# Substitutions in a Nanobody Against an HTH hxlR-Type Domain-Containing Protein

The target is an HTH hxlR-type domain-containing protein from an unclassified Candidatus Micrarchaeota archaeon; the sequence shown may be one domain of it.

Target sequence: MLGNNKWRLLQEISRLYVPDILEALQNKPMRFTDLKKICKSQKTLTQRLHSLEDCGMVTTEVHKEKKQKVTVLYTLTQKGKSAIEIAQNVTKLS

Starting nanobody: QVQLQESGGGLVQAGGSLRLSCAASGSISRDNIMGWYRQAPGKEREQVAGIFRGTTTYYADSVKGRFTISRDNDTVYLQMNSLKPEDTAVYYCAAWERRGGSGTYEVKYWGQGTQVTVSS

Computed backbone of the complex, before any changes:
């Protein structure tokens, strides 16, 4: 049995770029290319988004477009909204 | 290079079920969409279902509630239940990739197709 790290969610929120990604998504759903303005490395951004989806803070919406095109938007779940609000409140303690 | 190979097509009576599979040869990014189109004789190819990464799904209105798309790594499945004669078509597997500039996904790879025939 692998142990449960009770701090894992906090650790995920604290990873480089993650608070900024969550704040951007707090404003509106965004495409991958929009989020690259925050995290310029495609590899790193992919890893961050996968982790956020796996822990339930981010999900996706798929919108069919004309001519067999599709737009994918990243959005906050309710858990993700709660997490960034808590993190923002933490920054106010200093 | 990616090649997509469909399997599982065939002849089935109305009300029956079929399960289609599509295996990709070569490496497909986890951040792609895989899915299914179909084309009936004399009609335009239409989108049936798609799945982003393995989590977010979408369906044509005509198949919602009857078809279920799922994905395991580089293999995508289409479970087709309560089949109707109007579901008769060649079913094509497709894989989308993201365009870097716009962020829109476009179909980059097509399978060769598998025939599904639903008799009344």
């Amino acid at each position: 049995m692998l142990g449960n790290n009770k701090w894992r969610l906090l650790q995920e929120i604290s990873r480089l770029y993650v608070p900024d990604i969550l704040e951007a998504l707090q404003n509106k759903p965004m495409r991958f290319t929009d989020l690259k303005k925050i995290c310029k490395s495609q590899k790193t951004l992919t890893q961050r988004l996968h982790s956020l989806e796996d822990c339930g803070m981010v999900t996706t919406e798929v919108h069919k477009e004309k001519k067999q095109k599709v737009t994918v938007l990243y959005t906050l779940t309710q858990k993700g909204k709660s997490a960034i609000e808590i993190a923002q409140n933490v920054t106010k303690l200093s | 290079q990616v090649q997509l190979q469909e399997s599982g097509g065939g002849l089935v009576q109305a009300g029956g079920s079929l399960r289609l599979s599509c295996a990709a040869s070569g490496s497909i990014s986890r951040d792609n969409i895989m899915g299914w189109y179909r084309q009936a004789p004399g009609k335009e190819r239409e989108q049936v279902a798609g799945i982003f990464r393995g989590t977010t799904t979408y369906y044509a209105d005509s198949v919602k509630g009857r078809f279920t798309i799922s994905r395991d790594n580089d293999t995508v499945y289409l479970q087709m239940n309560s089949l109707k004669p109007e579901d008769t078509a060649v079913y094509y597997c497709a894989a989308w990739e993201r365009r870097g500039g716009s962020g829109t996904y476009e179909v980059k790879y097509w399978g060769q197709g598998t025939q599904v025939t639903v008799s009344s």

Every structure and outcome below is a structure prediction model's view of the interface, not a laboratory measurement; residues are numbered sequentially along each chain.

## Round 1: G100N and G103L

This round places two substitutions in CDR3 of the starting design, G100N and G103L. Carrying them, the binder is predicted to attach to the target less firmly. Both glycines sit close to the target's Thr33 but make little contact with it. Asn100 gains a hydrogen bond to the target's Lys36, and Leu103 packs against Arg31 and Thr33. In exchange, the binder's Gln47 loses its packing on Lys64, and the backbone of Ser102 shifts its hydrogen bond from Arg31 to Thr33. One possible reason is that a greasy leucine gains little beside the polar and charged Arg31 and Thr33, but the two changes are not separated. Neither is carried forward.

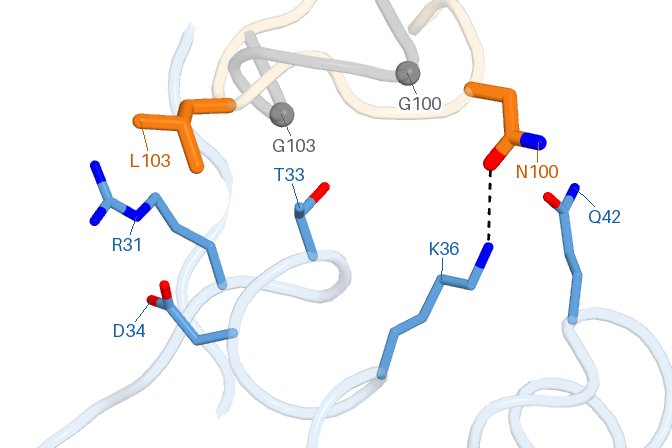
G100N and G103L in close-up, with the old side chains in gray, the new ones in orange and target residues, including Arg31, Thr33 and Lys36, in blue. Here and below, any dashes link polar atoms that lie close in one sampled model; the description keeps to bonds found in a majority of the models.

## Round 2: F52L and G103S

The substitutions here are F52L in CDR2 and G103S in CDR3. Once both are in the sequence, affinity is predicted to be lower than for the best design so far, which is still the starting one. Phe52 packs on Thr60 and Val72 in the target's strands, and Leu52 keeps both contacts. Ser103 adds several hydrogen bonds, to Thr33, to the backbone of Phe32 and Thr33, and between its own backbone and that of Val72. Elsewhere, the binder's Ile33 loses its packing on Val70, and Ser102 loses its backbone hydrogen bond to Arg31. The added polar contacts evidently do not make up the difference in the model, though the pair leaves each share unclear. Both substitutions are dropped.

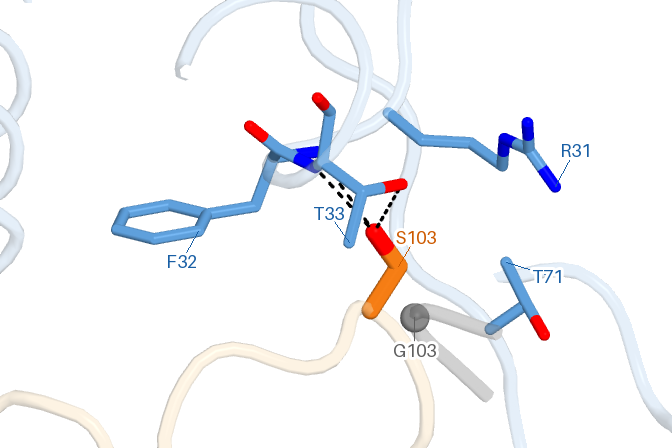
G103S in close-up, with the target's Arg31, Phe32, Thr33 and Thr71.

## Round 3: F52L

F52L is now tested alone. If the binder undergoes this substitution, its complex with the target is predicted to form less readily. Leu52 again packs on the target's Thr60 and Val72, as Phe52 does. Around it, Ile33 loses Val70 and Thr56 loses its packing on Val62, while Val107 gains packing and a backbone-to-backbone hydrogen bond with Gln68. A likely reason is that leucine lacks the flat aromatic face that phenylalanine offers this patch. The result shows that F52L is unfavorable by itself, but does not reveal what G103S contributes in the previous round. Phe52 stays.

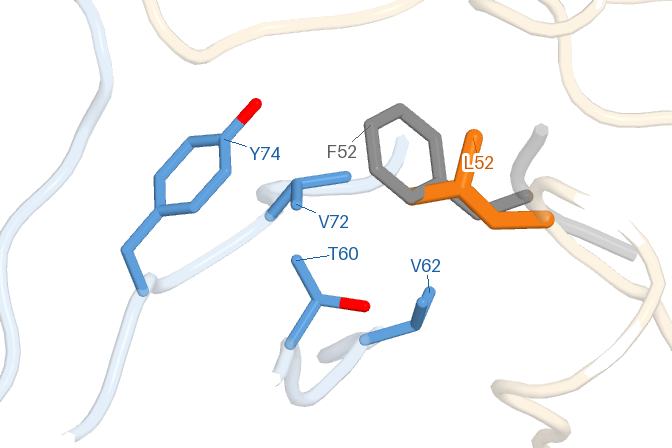
F52L in close-up, with the target's Thr60, Val62, Val72 and Tyr74.

## Round 4: W96T

W96T replaces a large aromatic residue in CDR3. Carrying it, the binder is predicted to attach to the target with about equal firmness. The side chain of Trp96 hydrogen-bonds to the backbone of Gln68, in a target loop, and packs on Val70 in a strand. Thr96 holds no steady contact with the target. The one gain is a backbone hydrogen bond from the binder's Tyr59 to Lys64. The contacts do not explain why so visible a loss costs so little. With no predicted improvement, Trp96 is kept.

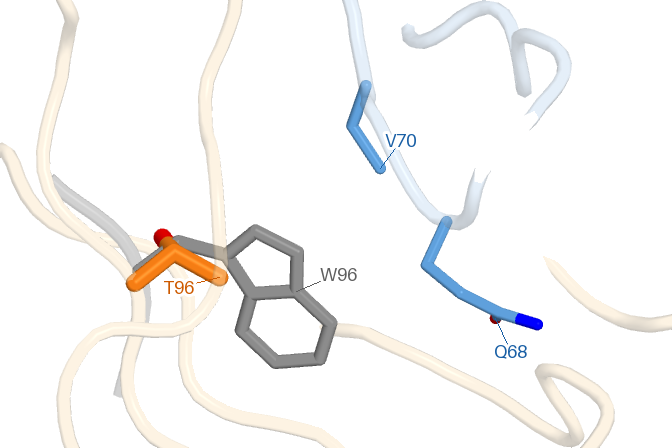
W96T in close-up, with the target's Gln68 and Val70.

## Round 5: R99E and G101A

Two more CDR3 positions change together, through R99E and G101A. Once they are in the sequence, affinity is predicted to be lower. Arg99 lies near the target's Lys69, where two positive charges should repel. Glu99 removes that clash, yet it forms no steady contact with the target, so its negative charge gains no partner. Ala101 packs on Lys36, which Gly101 does not touch. The contacts do not account for the decline, and the pairing leaves open which substitution drives it. Arg99 and Gly101 both remain.

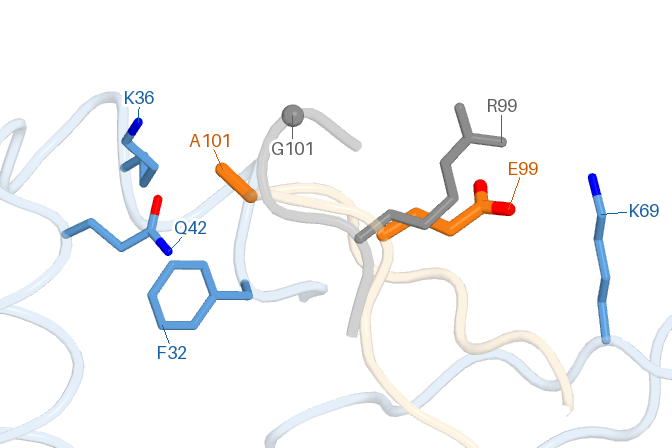
R99E and G101A in close-up, the old binder laid onto the new pose, with the target's Phe32, Lys36, Gln42 and Lys69.

## Round 6: F52P

F52P returns to the CDR2 position facing the target's strands. If the binder undergoes it, its complex with the target is predicted to form less readily. Pro52 gives up Thr60 and Val72 and packs on Val62 instead. Ile33 loses Val70, Arg53 loses its packing on His50, and Thr56 loses its hydrogen bond to Thr60. New contacts appear as well: a salt bridge from the binder's Arg30 to Asp54, and packing and a backbone hydrogen bond between Val107 and Gln68. Proline's small, non-aromatic ring probably covers this patch less well than phenylalanine does. Phe52 stays.

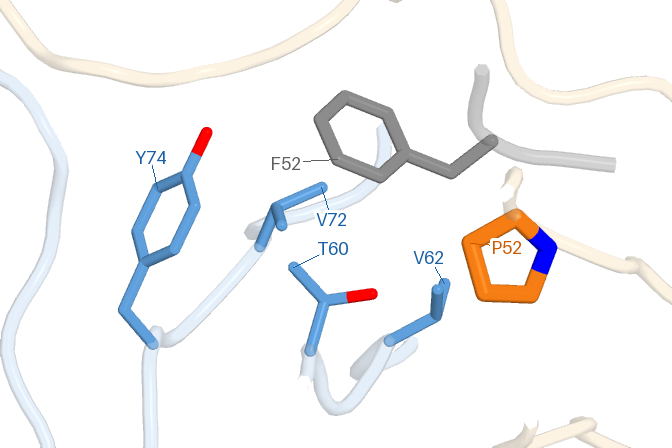
F52P in close-up, with the target's Thr60, Val62, Val72 and Tyr74.

## Round 7: R53Q and V107R

R53Q in CDR2 is joined by V107R in CDR3. Carrying both, the binder is predicted to attach to the target far less firmly. Arg53 packs on the target's His50 and forms salt bridges with Glu53 and Asp54, whereas Val107 only grazes Gln68. With the substitutions in place, the model does not settle on a reliable position for either new side chain. Glutamine is uncharged and cannot replace the salt bridges, which may be part of the reason, but the effect of V107R is not isolated. Neither substitution is carried forward.

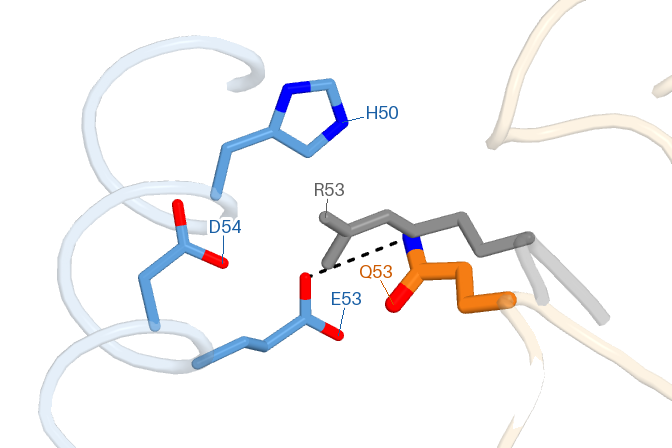
R53Q in close-up, with the target's His50, Glu53 and Asp54.

## Round 8: V107L

V107L makes a modest increase in side-chain size near the end of CDR3. Once it is in the sequence, affinity is predicted to be lower. Leu107 engages the target's Gln68 more fully than Val107, packing on it and forming a backbone-to-backbone hydrogen bond. At the same time, two framework residues of the binder, Tyr37 and Trp110, lose their own packing on Gln68. The larger side chain may be crowding out these neighbors, so that one contact is traded for two. Val107 is retained.

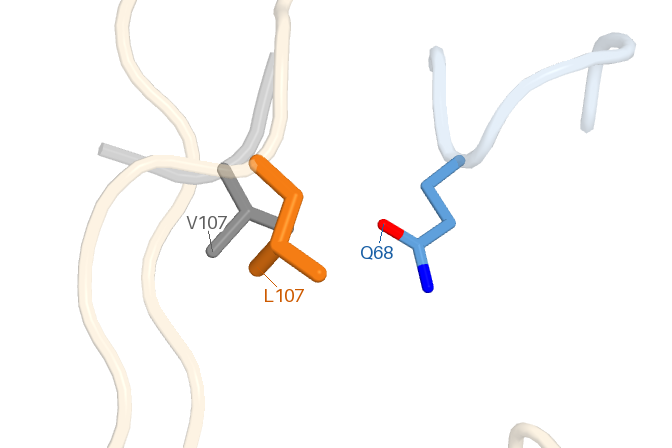
V107L in close-up, with the target's Gln68.

## Round 9: F52N

F52N puts a polar side chain at the CDR2 position. If the binder undergoes this substitution, its complex with the target is predicted to form less readily. Asn52 gains a hydrogen bond to Thr60 but no longer packs on Thr60 or Val72. Nearby, Ile33 moves from Val70 to Val62, and Thr56 exchanges its contacts with Thr60 and Val62 for a hydrogen bond to Thr59. Arg30 gains a salt bridge with Asp54. A small polar group is probably a poor match for a patch that includes the nonpolar Val72. Phe52 remains in the best design so far.

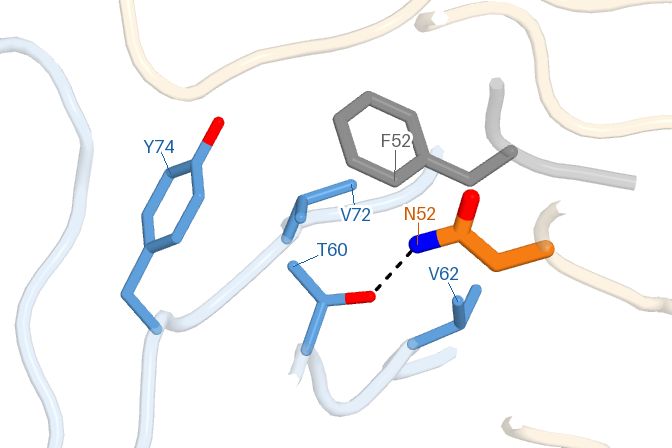
F52N in close-up, with the target's Thr60, Val62, Val72 and Tyr74.

## Round 10: Y58W and R98Y

Y58W in CDR2 is combined with R98Y in CDR3. Carrying both, the binder is predicted to attach to the target more firmly. Tyr58 packs on Val62 and Lys64 in the target's strands; Trp58 keeps these and reaches Val70. Arg98 packs on Phe32 in a helix; Tyr98 keeps that contact, adds packing on Thr33 and hydrogen-bonds through its side chain to the Thr33 backbone. The added aromatic surface plausibly suits the nonpolar valines and Phe32, although the two contributions are not separated. Both substitutions are carried forward, and this becomes the best design so far.

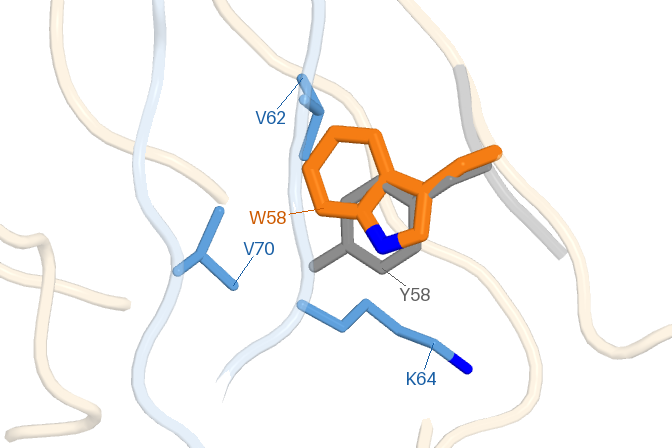
Y58W in close-up, with the target's Val62, Lys64 and Val70.

## Round 11: F52W

F52W is tested with Trp58 and Tyr98 in place. Once it is in the sequence, affinity is predicted to be lower. Trp52 packs on the target's Thr60 and Val72, the same two residues that Phe52 touches, and no other contact is recorded as changing. The larger aromatic side chain therefore brings no new partner here, and the contacts do not explain the decline. Phe52 stays.

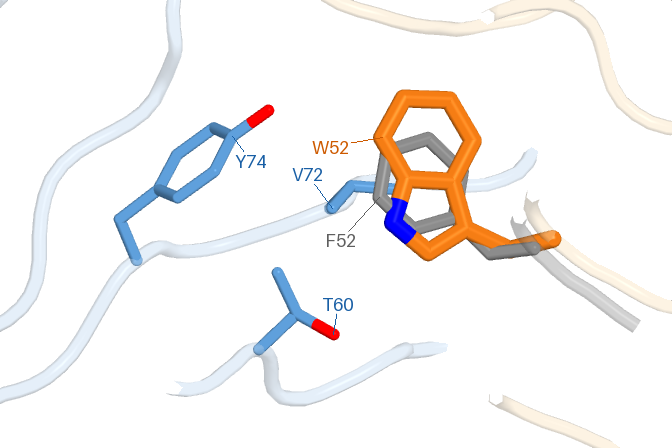
F52W in close-up, with the target's Thr60, Val72 and Tyr74.

## Round 12: G100H

G100H gives a side chain to a CDR3 position that has none. If the binder undergoes this substitution, its complex with the target is predicted to form more readily. Gly100 makes only slight contact with Thr33. His100 packs on Phe32 and Gln42 in the target's helices, hydrogen-bonds to Gln42, and forms a backbone hydrogen bond to Thr33. A likely reason is that histidine, both aromatic and polar, can serve the two kinds of neighbor at once. G100H joins Y58W and R98Y in the best design so far.

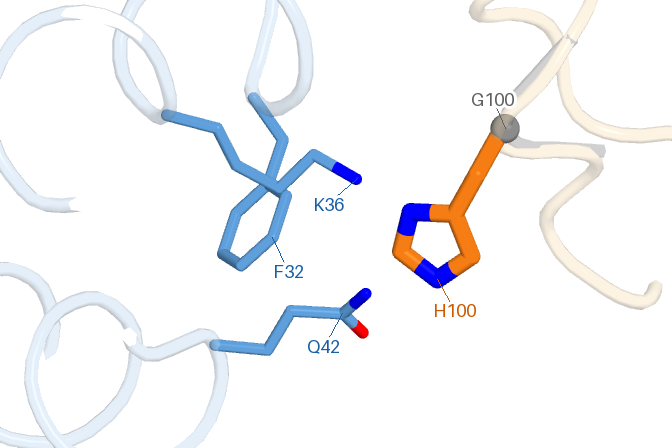
G100H in close-up, with the target's Phe32, Lys36 and Gln42.

## Round 13: F52W with His100 present

F52W is tested again, now in the design that contains His100. Carrying it, the binder is predicted to attach to the target more firmly. Trp52 packs on Thr60, Val62 and Val72 and hydrogen-bonds to Thr60, so it reaches further than Phe52. Arg30 gains packing on His50, while Arg53 loses its contacts with that residue and Thr56 loses its hydrogen bond to Thr60. The broader aromatic contact may outweigh these losses. His100 is the only sequence difference from the earlier test of F52W, but the contacts do not show how it changes the result. F52W is carried forward.

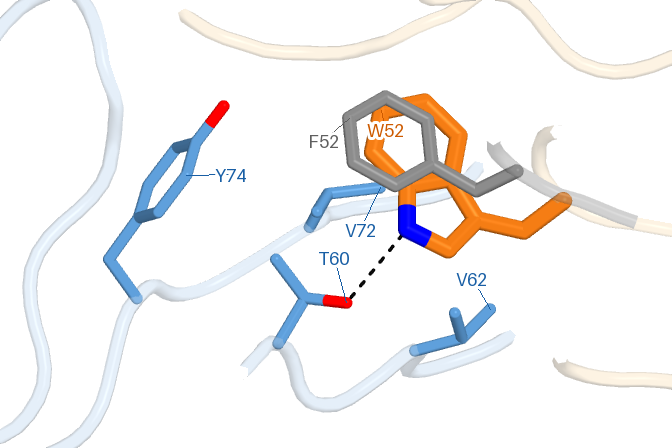
F52W in close-up in the design containing His100, with the target's Thr60, Val62, Val72 and Tyr74.

## Round 14: T56Y

T56Y enlarges a CDR2 side chain beside Trp52 and Trp58. Once it is in the sequence, affinity is predicted to be about unchanged. Thr56 packs on the target's Val62, and Tyr56 does the same, with no other contact gained or lost. The extra size and aromatic ring find no additional partner, which fits the flat outcome. Thr56 is kept.

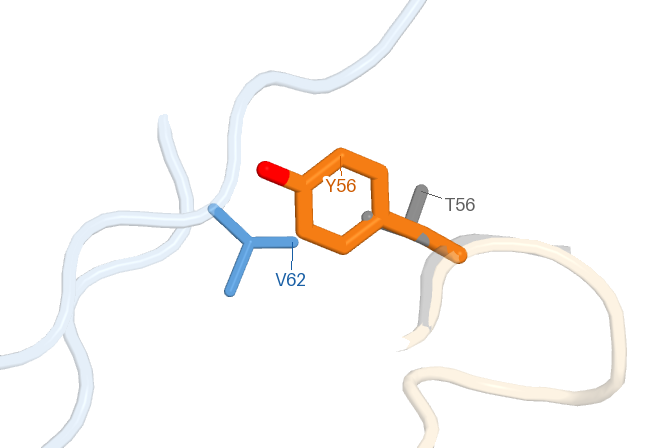
T56Y in close-up, with the target's Val62.

## Round 15: W52Y and G103K

W52Y in CDR2 is paired with G103K in CDR3. If the binder undergoes both, its complex with the target is predicted to form far less readily. Tyr52 keeps Thr60 and Val72 and gains packing and a hydrogen bond with Tyr74, but loses Val62 and the hydrogen bond to Thr60. Lys103 packs on the target's Arg31, bringing two positive charges together, a plausible source of strain. Tyr98 also loses its packing on Phe32 and its hydrogen bond to the Thr33 backbone. The two effects cannot be separated, and neither substitution is kept.

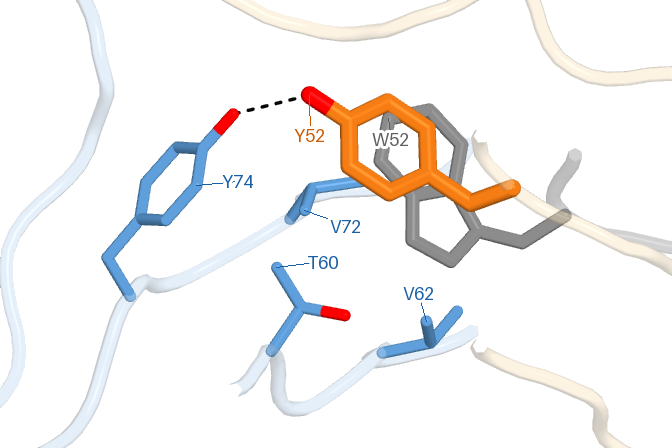
W52Y in close-up, with the target's Thr60, Val62, Val72 and Tyr74.

## Round 16: R30Y and Y98F

R30Y in CDR1 is combined with Y98F in CDR3. Carrying both, the binder is predicted to attach to the target far less firmly. Tyr30 still packs on His50, as Arg30 does. Phe98 still packs on Phe32 but loses Thr33, including the hydrogen bond to its backbone, because phenylalanine has no hydroxyl group. Trp52 loses its hydrogen bond to Thr60 and its packing on Val62, and His100 loses Phe32. The missing hydroxyl may contribute, but the pair does not isolate it. Arg30 and Tyr98 stay.

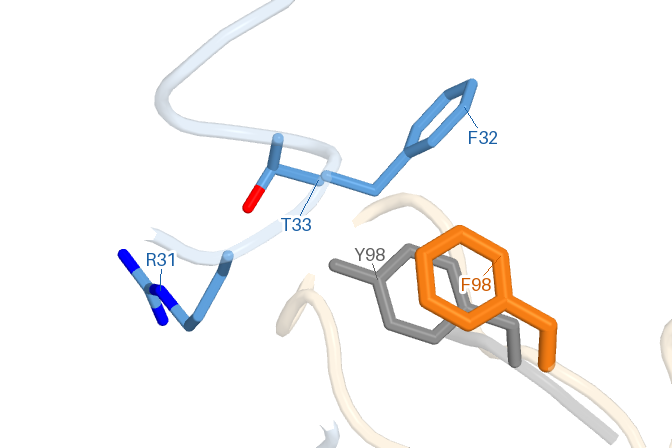
Y98F in close-up, with the target's Arg31, Phe32 and Thr33.

## Final design

The best design overall is the one reached in round 13, which carries F52W, Y58W, R98Y and G100H. Its predicted affinity is far higher than that of the starting nanobody.

Final nanobody: QVQLQESGGGLVQAGGSLRLSCAASGSISRDNIMGWYRQAPGKEREQVAGIWRGTTTWYADSVKGRFTISRDNDTVYLQMNSLKPEDTAVYYCAAWEYRHGSGTYEVKYWGQGTQVTVSS

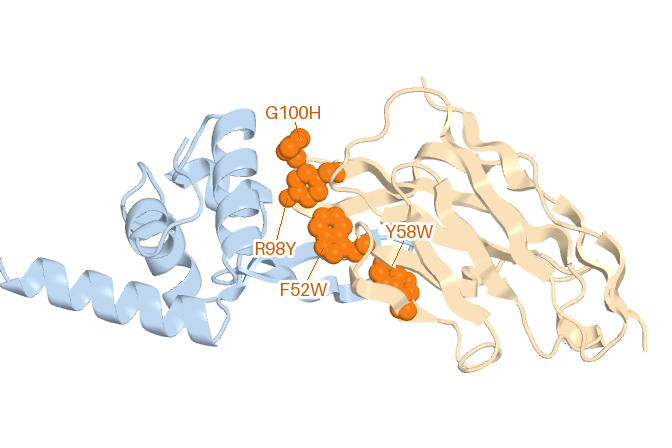
The whole final complex, with the target in pale blue, the binder in pale orange and the side chains that differ from the start as orange spheres.

## What this target wants from a binder

The predictions favor broad aromatic side chains in CDR2 against the target's strands. Position 52 faces Thr60, Val62 and Val72: leucine, proline and asparagine all fare worse than phenylalanine there, and tryptophan helps only once His100 is present. Trp58 covers Val62 and Lys64, though its benefit is seen only together with Tyr98. Position 56 tolerates either threonine or tyrosine.

In CDR3, the predictions favor side chains that combine an aromatic ring with hydrogen-bonding ability against the helix residues Phe32, Thr33 and Gln42. His100 has the clearest support, since it helps alone; Tyr98 fits the same pattern, but is never tested alone.

Charge matters at the edges. Arg53 pairs with Glu53 and the binder's Glu106 with Lys69, so keeping both is prudent, although no round isolates either. Trp96 contacts Gln68 and Val70, yet appears replaceable.

The predictions advise against enlarging Val107 to leucine, and against small or polar side chains at position 52. Gly103 is best left alone for now: leucine, serine and lysine all appear in weaker designs, but always beside another substitution. New contacts alone are a poor guide, because several weaker designs gain them while losing others nearby.